# Editing a helical minibinder against a Thalassospira DUF883 protein

The target was a DUF883 domain-containing protein from Thalassospira, possibly a single domain of it. Its site was a helical surface with both nonpolar and polar side chains.

Target sequence: MSNLDKLIEQSKKAYVEIATAYDEADINQKMVLSDSVQKAQSTLVALQTANLAQSVTVTDADLAEMSRLRAKINNAAELQSAITGIIGLISKFLV

Starting binder, 91 residues: NLSKEEIEKFLNYLIKVSLEFIFNLLKVLFGEKGEEIYENEIKKYYGELYIKFSKLIEKAIKEGGKKEYIEAYLEALDTAVEIVKEIKKKQ

Predicted structure:
Amino acid sequence: MSNLDKLIEQSKKAYVEIATAYDEADINQKMVLSDSVQKAQSTLVALQTANLAQSVTVTDADLAEMSRLRAKINNAAELQSAITGIIGLISKFLV
Amino acid sequence: NLSKEEIEKFLNYLIKVSLEFIFNLLKVLFGEKGEEIYENEIKKYYGELYIKFSKLIEKAIKEGGKKEYIEAYLEALDTAVEIVKEIKKKQ
């Protein structure tokens, strides 16, 4: 399994965690997070597209950073930062 | 506790997610030829999508969590990728 395949699997798990946390958030926080959650969804779709269309090199450090960002999703105070970080990490591979 | 109408709506949604992603992926891979490839190949997969997503929804209803609905969406995306890979091999 390539590191890109591993990143896609980690990104899918991250999205489940993000969407679950969003669903549990109160209305004020939902309003703040809504755009970021939608961006996370579209970014995941773009990563799967990139996997089919072109070669992308994903390092072990990239996978470790995804794991670090995912750990923040469980903390409501860090949720928006975690979502933005995950989008940013994945976006490095979208050209 | 979804009604029959809600189940059918979600099933149609998952099929649409897969079909739209397949179309977009074929356009990315083959450019304008991707539309012709989609029209020529996609009908073969309608039954598979219907059966697969009906089973996913049945599982999600029985297990009762929003997590399972989110995972069904991701499975619709994965299914689209798998189908495009099959179509690409035939080209």
């Amino acid at each position: 399994m390539s590191n890109l395949d591993k990143l896609i699997e980690q990104s899918k798990k991250a999205y489940v965690e993000i969407a679950t946390a969003y669903d549990e958030a109160d209305i004020n926080q939902k309003m703040v997070l809504s755009d970021s959650v939608q961006k996370a969804q579209s970014t995941l779709v773009a990563l799967q597209t990139a996997n089919l269309a072109q070669s992308v090199t994903v390092t072990d450090a990239d996978l470790a950073e995804m794991s670090r960002l995912r750990a923040k999703i469980n903390n409501a105070a860090e949720l928006q930062s975690a979502i933005t970080g995950i989008i940013g990490l994945i976006s490095k591979f979208l050209v | 506790n979804l009604s029959k109408e809600e189940i059918e709506k979600f099933l149609n949604y998952l099929i649409k997610v897969s079909l739209e992603f397949i179309f977009n992926l074929l356009k990315v891979l083959f450019g304008e030829k991707g539309e012709e490839i989609y029209e020529n190949e996609i009908k073969k997969y309608y039954g598979e999508l219907y059966i697969k997503f009906s089973k996913l929804i049945e599982k999600a209803i029985k297990e009762g969590g929003k997590k399972e609905y989110i995972e069904a969406y991701l499975e619709a995306l994965d299914t689209a990728v798998e189908i495009v890979k099959e179509i690409k091999k035939k080209q």

One stretch of the target contributed K12, Y15, V16, A19, T20 and D23 to the site, and another contributed Q41, L44, V45, Q48, T49, L52 and A53. The binder faced them with helices 1 and 3. All structures were predicted, and every effect described here came from a computed assessment of the interface, not a measurement. Each step was built on and compared with the template, meaning the best design up to that point.

## 1. F21->W + E35->V + I61->E

With F21->W + E35->V + I61->E, the design ranked far worse. In helix 1, binder F21 had rested against target V45 and Q48, while E35 and I61 in helix 2 had no lasting target contact. The variant could not be placed reliably. Tryptophan may have been too bulky, or a charge replacing I61 may have disturbed the binder's fold.

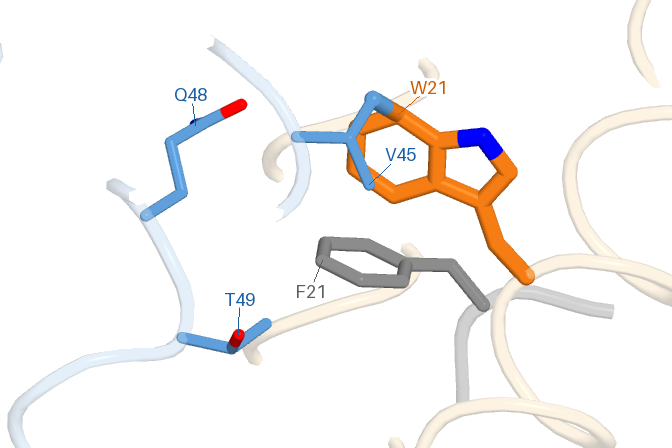
F21->W beside target V45, Q48 and T49, with the old side chain in gray, the new one in orange and target residues in blue. Only one of the repeated predictions is pictured each time, with dashes for its possible hydrogen bonds; some don't hold up in repeat predictions, and the text doesn't count them.

## 2. V28->Y + Y73->L + D78->Y

V28->Y + Y73->L + D78->Y also ranked far worse. Binder V28 had touched target T49, and binder Y73 had lain against target Y15 and Q41, hydrogen bonding to the latter. Binder D78 had formed a salt bridge with target K12 and a hydrogen bond with target Q48. No dependable complex emerged, plausibly because the hydroxyl and carboxylate behind those bonds were gone.

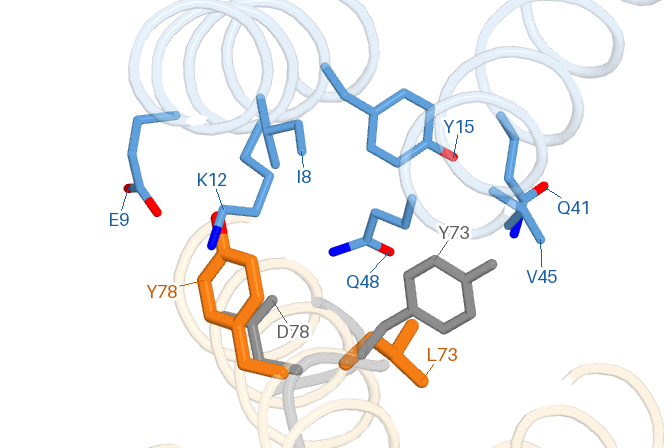
D78->Y + Y73->L overlaid on the earlier design's pose, with target I8, E9, K12, Y15, Q41, V45 and Q48.

## 3. G65->E + I70->V

The pair G65->E + I70->V ranked better and became the template. In helix 3, the smaller V70 kept isoleucine's nonpolar contacts with target Y15, V16 and A19. Loop position 65 had no persistent target partner before or after. Elsewhere, binder K67 lost contact with target V16, and binder Y73 with target Y15. These contacts did not explain the gain, and neither edit could be credited alone.

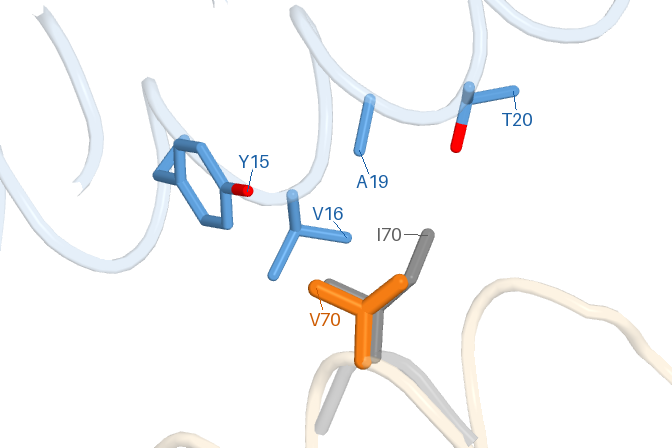
I70->V with target Y15, V16, A19 and T20.

## 4. E20->D

E20->D left the ranking about the same and was not kept. Neither residue at this helix 1 position engaged the target, so shortening the side chain while retaining its charge probably mattered little.

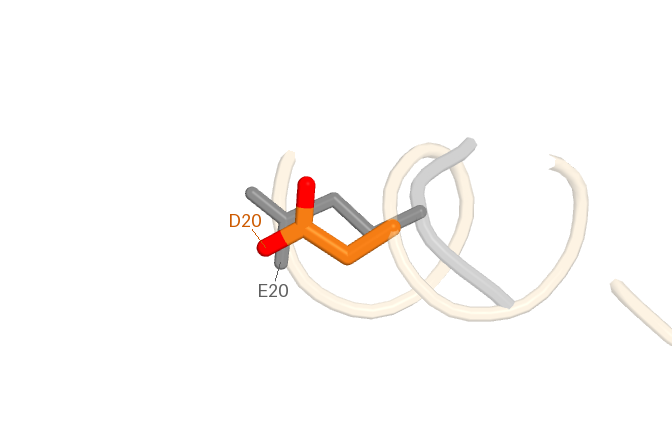
E20->D, with no target residue near enough to draw.

## 5. L25->Y + V28->L

The variant carrying L25->Y + V28->L ranked far worse. Binder L25 had nestled against target T49 and L52; tyrosine instead met L52 and A53 and hydrogen bonded to the L52 backbone. Binder V28 had sat against target T49, whereas leucine only grazed T49 and A53. Binder F21 also gained contact with target L52, and binder D78 a hydrogen bond to target Q48. Looser packing around target T49 may have outweighed these additions.

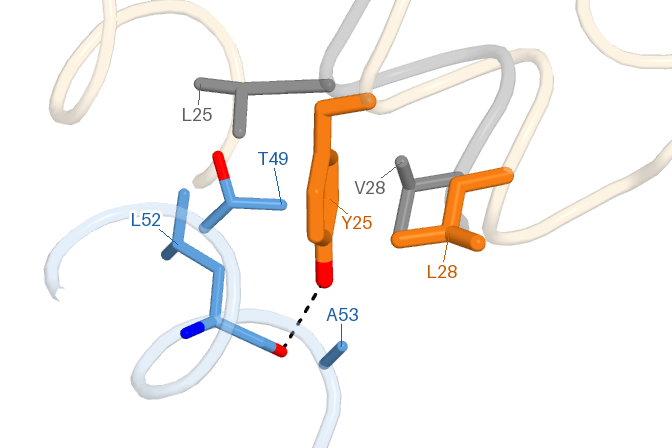
L25->Y + V28->L with target T49, L52 and A53.

## 6. K4->P + I22->L + K66->R

K4->P + I22->L + K66->R ranked about level with the template, which stayed in place. In helix 3, R66 reproduced lysine's packing and salt bridge with target D23, as expected of another long, positive side chain. Binder positions 4 and 22 remained outside the interface.

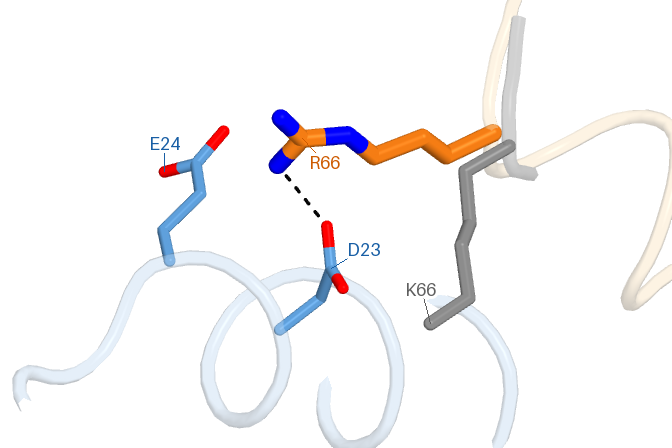
K66->R with target D23 and E24.

## 7. D78->E + V81->D + V84->A

After D78->E + V81->D + V84->A, the design ranked far worse. Along helix 3, D78 had paired with target K12, V81 had leaned on target L52, and V84 had brushed that same leucine. The variant's placement was uncertain. A carboxylate beside a nonpolar leucine was a plausible cost, although the other edits could have contributed.

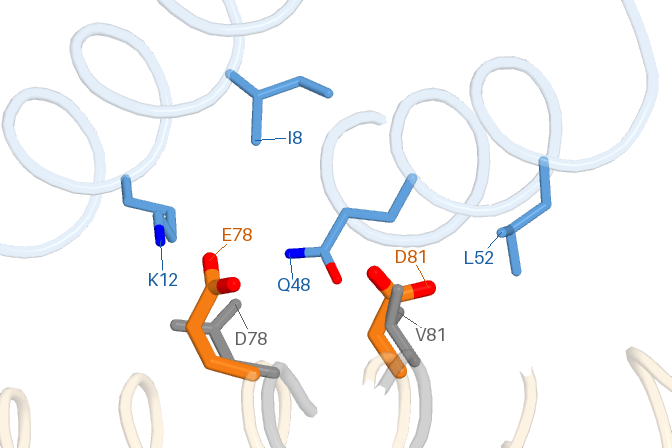
V81->D + D78->E superimposed on the earlier design's pose, with target I8, K12, Q48 and L52.

## 8. Y73->V

On its own, Y73->V ranked far worse. Binder Y73 had both pressed against target Q41 and hydrogen bonded to it, and with valine no reliable arrangement was found. Valine lacks the reach, ring and hydroxyl of tyrosine. This suggested that a shorter aliphatic residue could not do the job, consistent with the leucine variant in step 2.

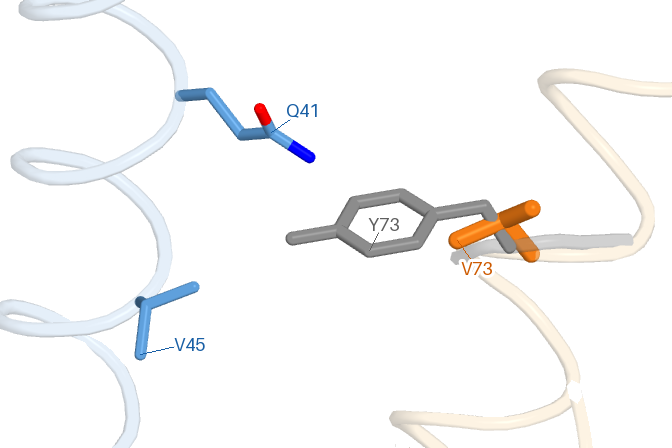
Y73->V with target Q41 and V45.

## 9. L25->F + L74->T + L77->Q

Together, L25->F + L74->T + L77->Q ranked far worse. Binder L25 had covered target T49 and L52, binder L74 had lain along target K12, and binder L77 had met target V45. The prediction no longer settled on a complex. Polar replacements may have spoiled the nonpolar face of helix 3, or an aromatic ring may have fitted poorly at position 25, a possibility shared with step 5.

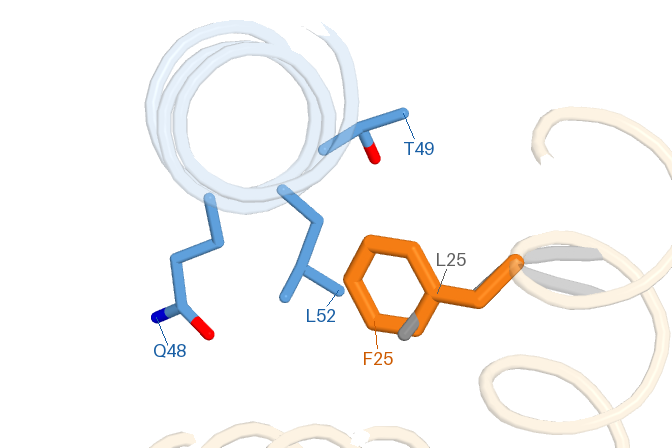
L25->F overlaid on the earlier design's pose, with target Q48, T49 and L52.

## 10. D78->T

The single edit D78->T ranked far worse. Binder D78 had supplied the salt bridge to target K12, which neutral threonine cannot form, and the variant had no trustworthy placement. The charge pair therefore seemed important. Glutamate had preserved the charge in step 7, but its accompanying edits left open whether it could substitute.

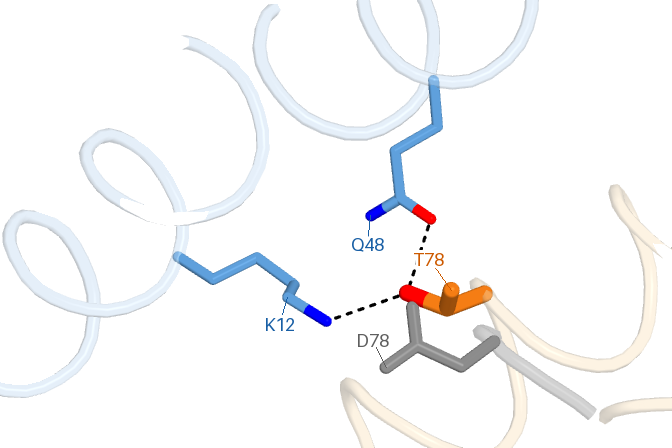
D78->T with target K12 and Q48.

## 11. K88->R

K88->R ranked better and was carried forward. Near the end of helix 3, lysine and arginine alike made only glancing contact with target L52. Arginine offers more hydrogen bond donors at the same charge, but no new contact accounted for the improvement.

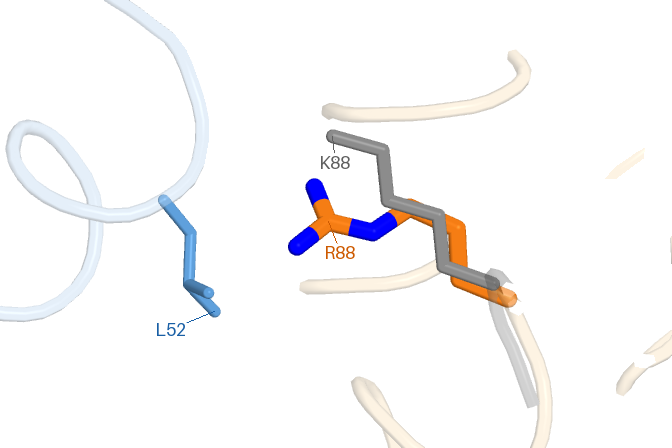
K88->R with target L52.

## 12. E71->A

With E71->A, the design ranked far worse. In helix 3, E71 had only skimmed target V16, and alanine had no consistent target contact. So small a loss did not explain the drop. An effect on charge balance or on interactions within the binder was possible.

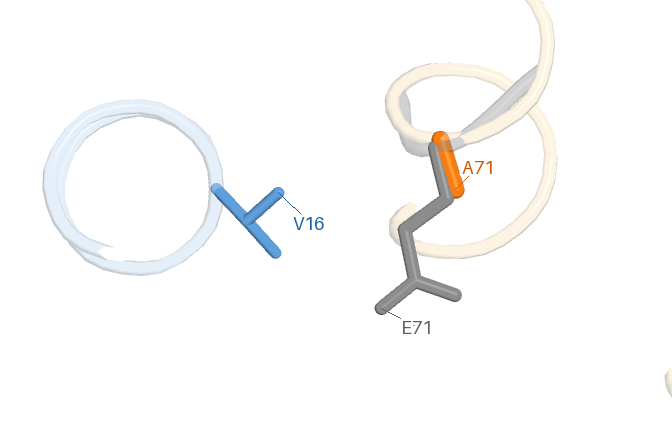
E71->A with target V16.

## 13. K9->E

The ranking was essentially unchanged by K9->E, so the template kept its lysine. This helix 1 position held no stable target contact in either form, which probably explained why it tolerated a reversed charge.

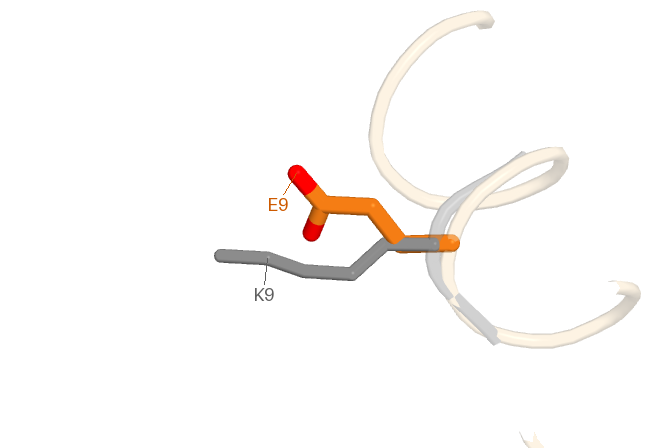
K9->E, with no target residue close enough to show.

## 14. F23->Y + E68->D

F23->Y + E68->D ranked roughly even with the template and was not adopted. The edits added a hydroxyl in binder helix 1 and shortened an acidic side chain in helix 3. Both positions stayed out of the interface.

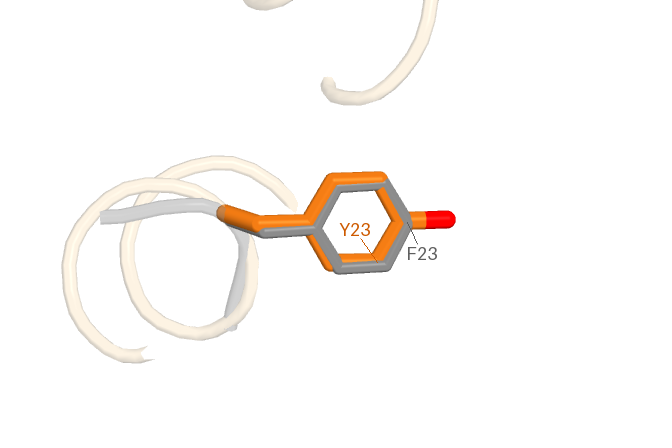
Binder F23->Y, with no target residue within drawing range.

## 15. V81->A

The smaller side chain of V81->A ranked worse. In this template, binder V81 lightly touched target Q48 and L52, while alanine kept only a faint contact with L52. Alanine appeared too short to fill the space beside target Q48.

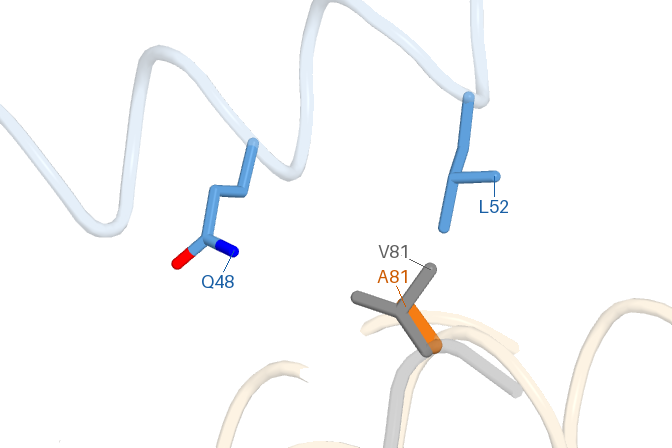
V81->A with target Q48 and L52.

## 16. F21->Y + E68->D + V81->I

F21->Y + E68->D + V81->I ranked better, and all three edits entered the template. Binder F21 had contacted target V45 and Q48. Tyrosine stayed against V45 and added hydrogen bonds to the backbone of target V45 and T49 and to the T49 side chain. Binder I81 settled against target Q48, which valine had only brushed, while binder L77 loosened from target V45.

Binder D68 had no regular target partner and had been part of the neutral pair in step 14. The new hydroxyl and the larger nonpolar side chain were thus the likelier contributors, though neither was tested alone.

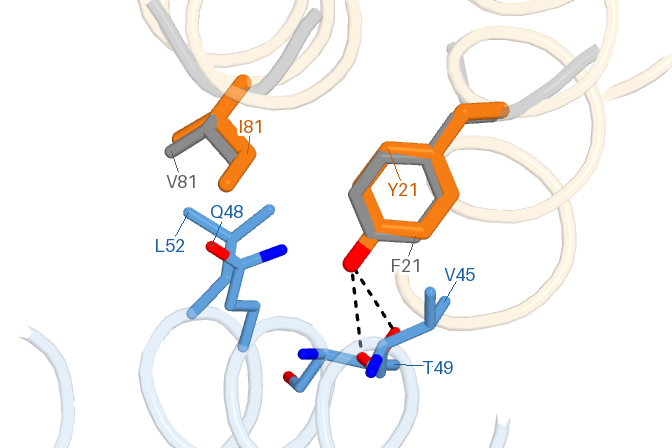
F21->Y + V81->I with target V45, Q48, T49 and L52.

## 17. L29->M + L77->A + K85->P

The combination L29->M + L77->A + K85->P ranked far worse. Binder L29 had rested on target L52 and A53, binder L77 had grazed target V45 and Q48, and binder K85 had flanked target L52. The variant's position on the target was unresolved. Proline lacks the backbone NH that a helix uses and may have distorted helix 3, but its effect could not be separated from the loss of the leucines.

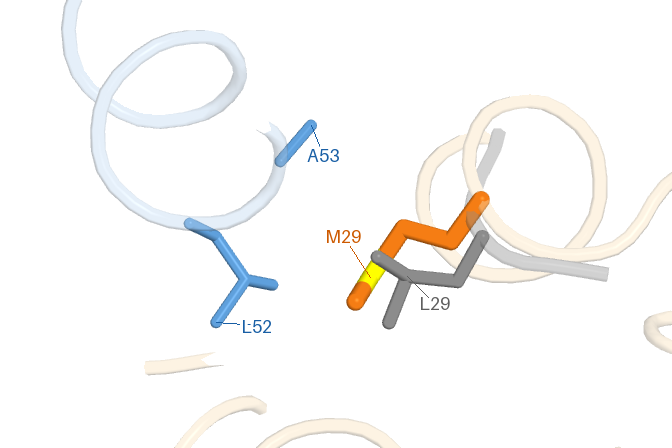
L29->M superimposed on the earlier design's pose, with target L52 and A53.

## The resulting design

The best design came from step 16 and carried F21->Y + G65->E + E68->D + I70->V + V81->I + K88->R. It ranked far better than the start, and its interface was predicted with confidence. In this complex, binder R88 hydrogen bonded to the backbone of target L52, and binder K66 lay against target A19 and D23 without its earlier salt bridge.

Final sequence: NLSKEEIEKFLNYLIKVSLEYIFNLLKVLFGEKGEEIYENEIKKYYGELYIKFSKLIEKAIKEGEKKDYVEAYLEALDTAIEIVKEIRKKQ

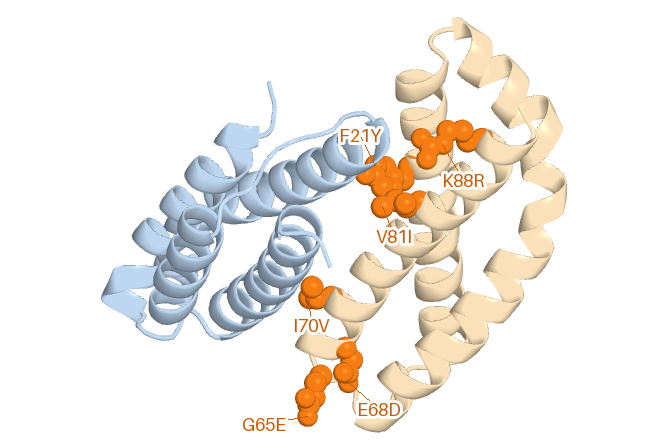
The whole final complex, with the target in pale blue, the binder in pale orange and side chains that differ from the start as orange spheres.

## What the predictions favored for this target

The predictions favored two polar anchors on binder helix 3, each supported by a single edit: tyrosine at 73 for target Q41, and aspartate at 78 for target K12. Single edits also favored arginine over lysine at binder position 88 and glutamate over alanine at 71, for less clear reasons.

Around these anchors, the preferred binder surface was largely aliphatic. Binder V70 met target Y15, V16 and A19, and binder L74 met target K12. Binder L25, V28, L29 and V84, together with K85, covered the target patch of T49, L52 and A53. Binder position 81 suited a branched nonpolar residue beside target Q48. At binder position 21, the best combination used tyrosine to pair ring packing with hydrogen bonds to target V45 and T49.

The clearest edits to avoid were Y73->V, D78->T, E71->A and, less severely, V81->A. Combined edits cast less certain doubt on tryptophan at binder position 21, larger residues at 25 and 28, polar residues at 74, 77 and 81, and proline within helix 3. Throughout, the predictions tended to favor modest refinements that preserved both the polar anchors and the nonpolar fit.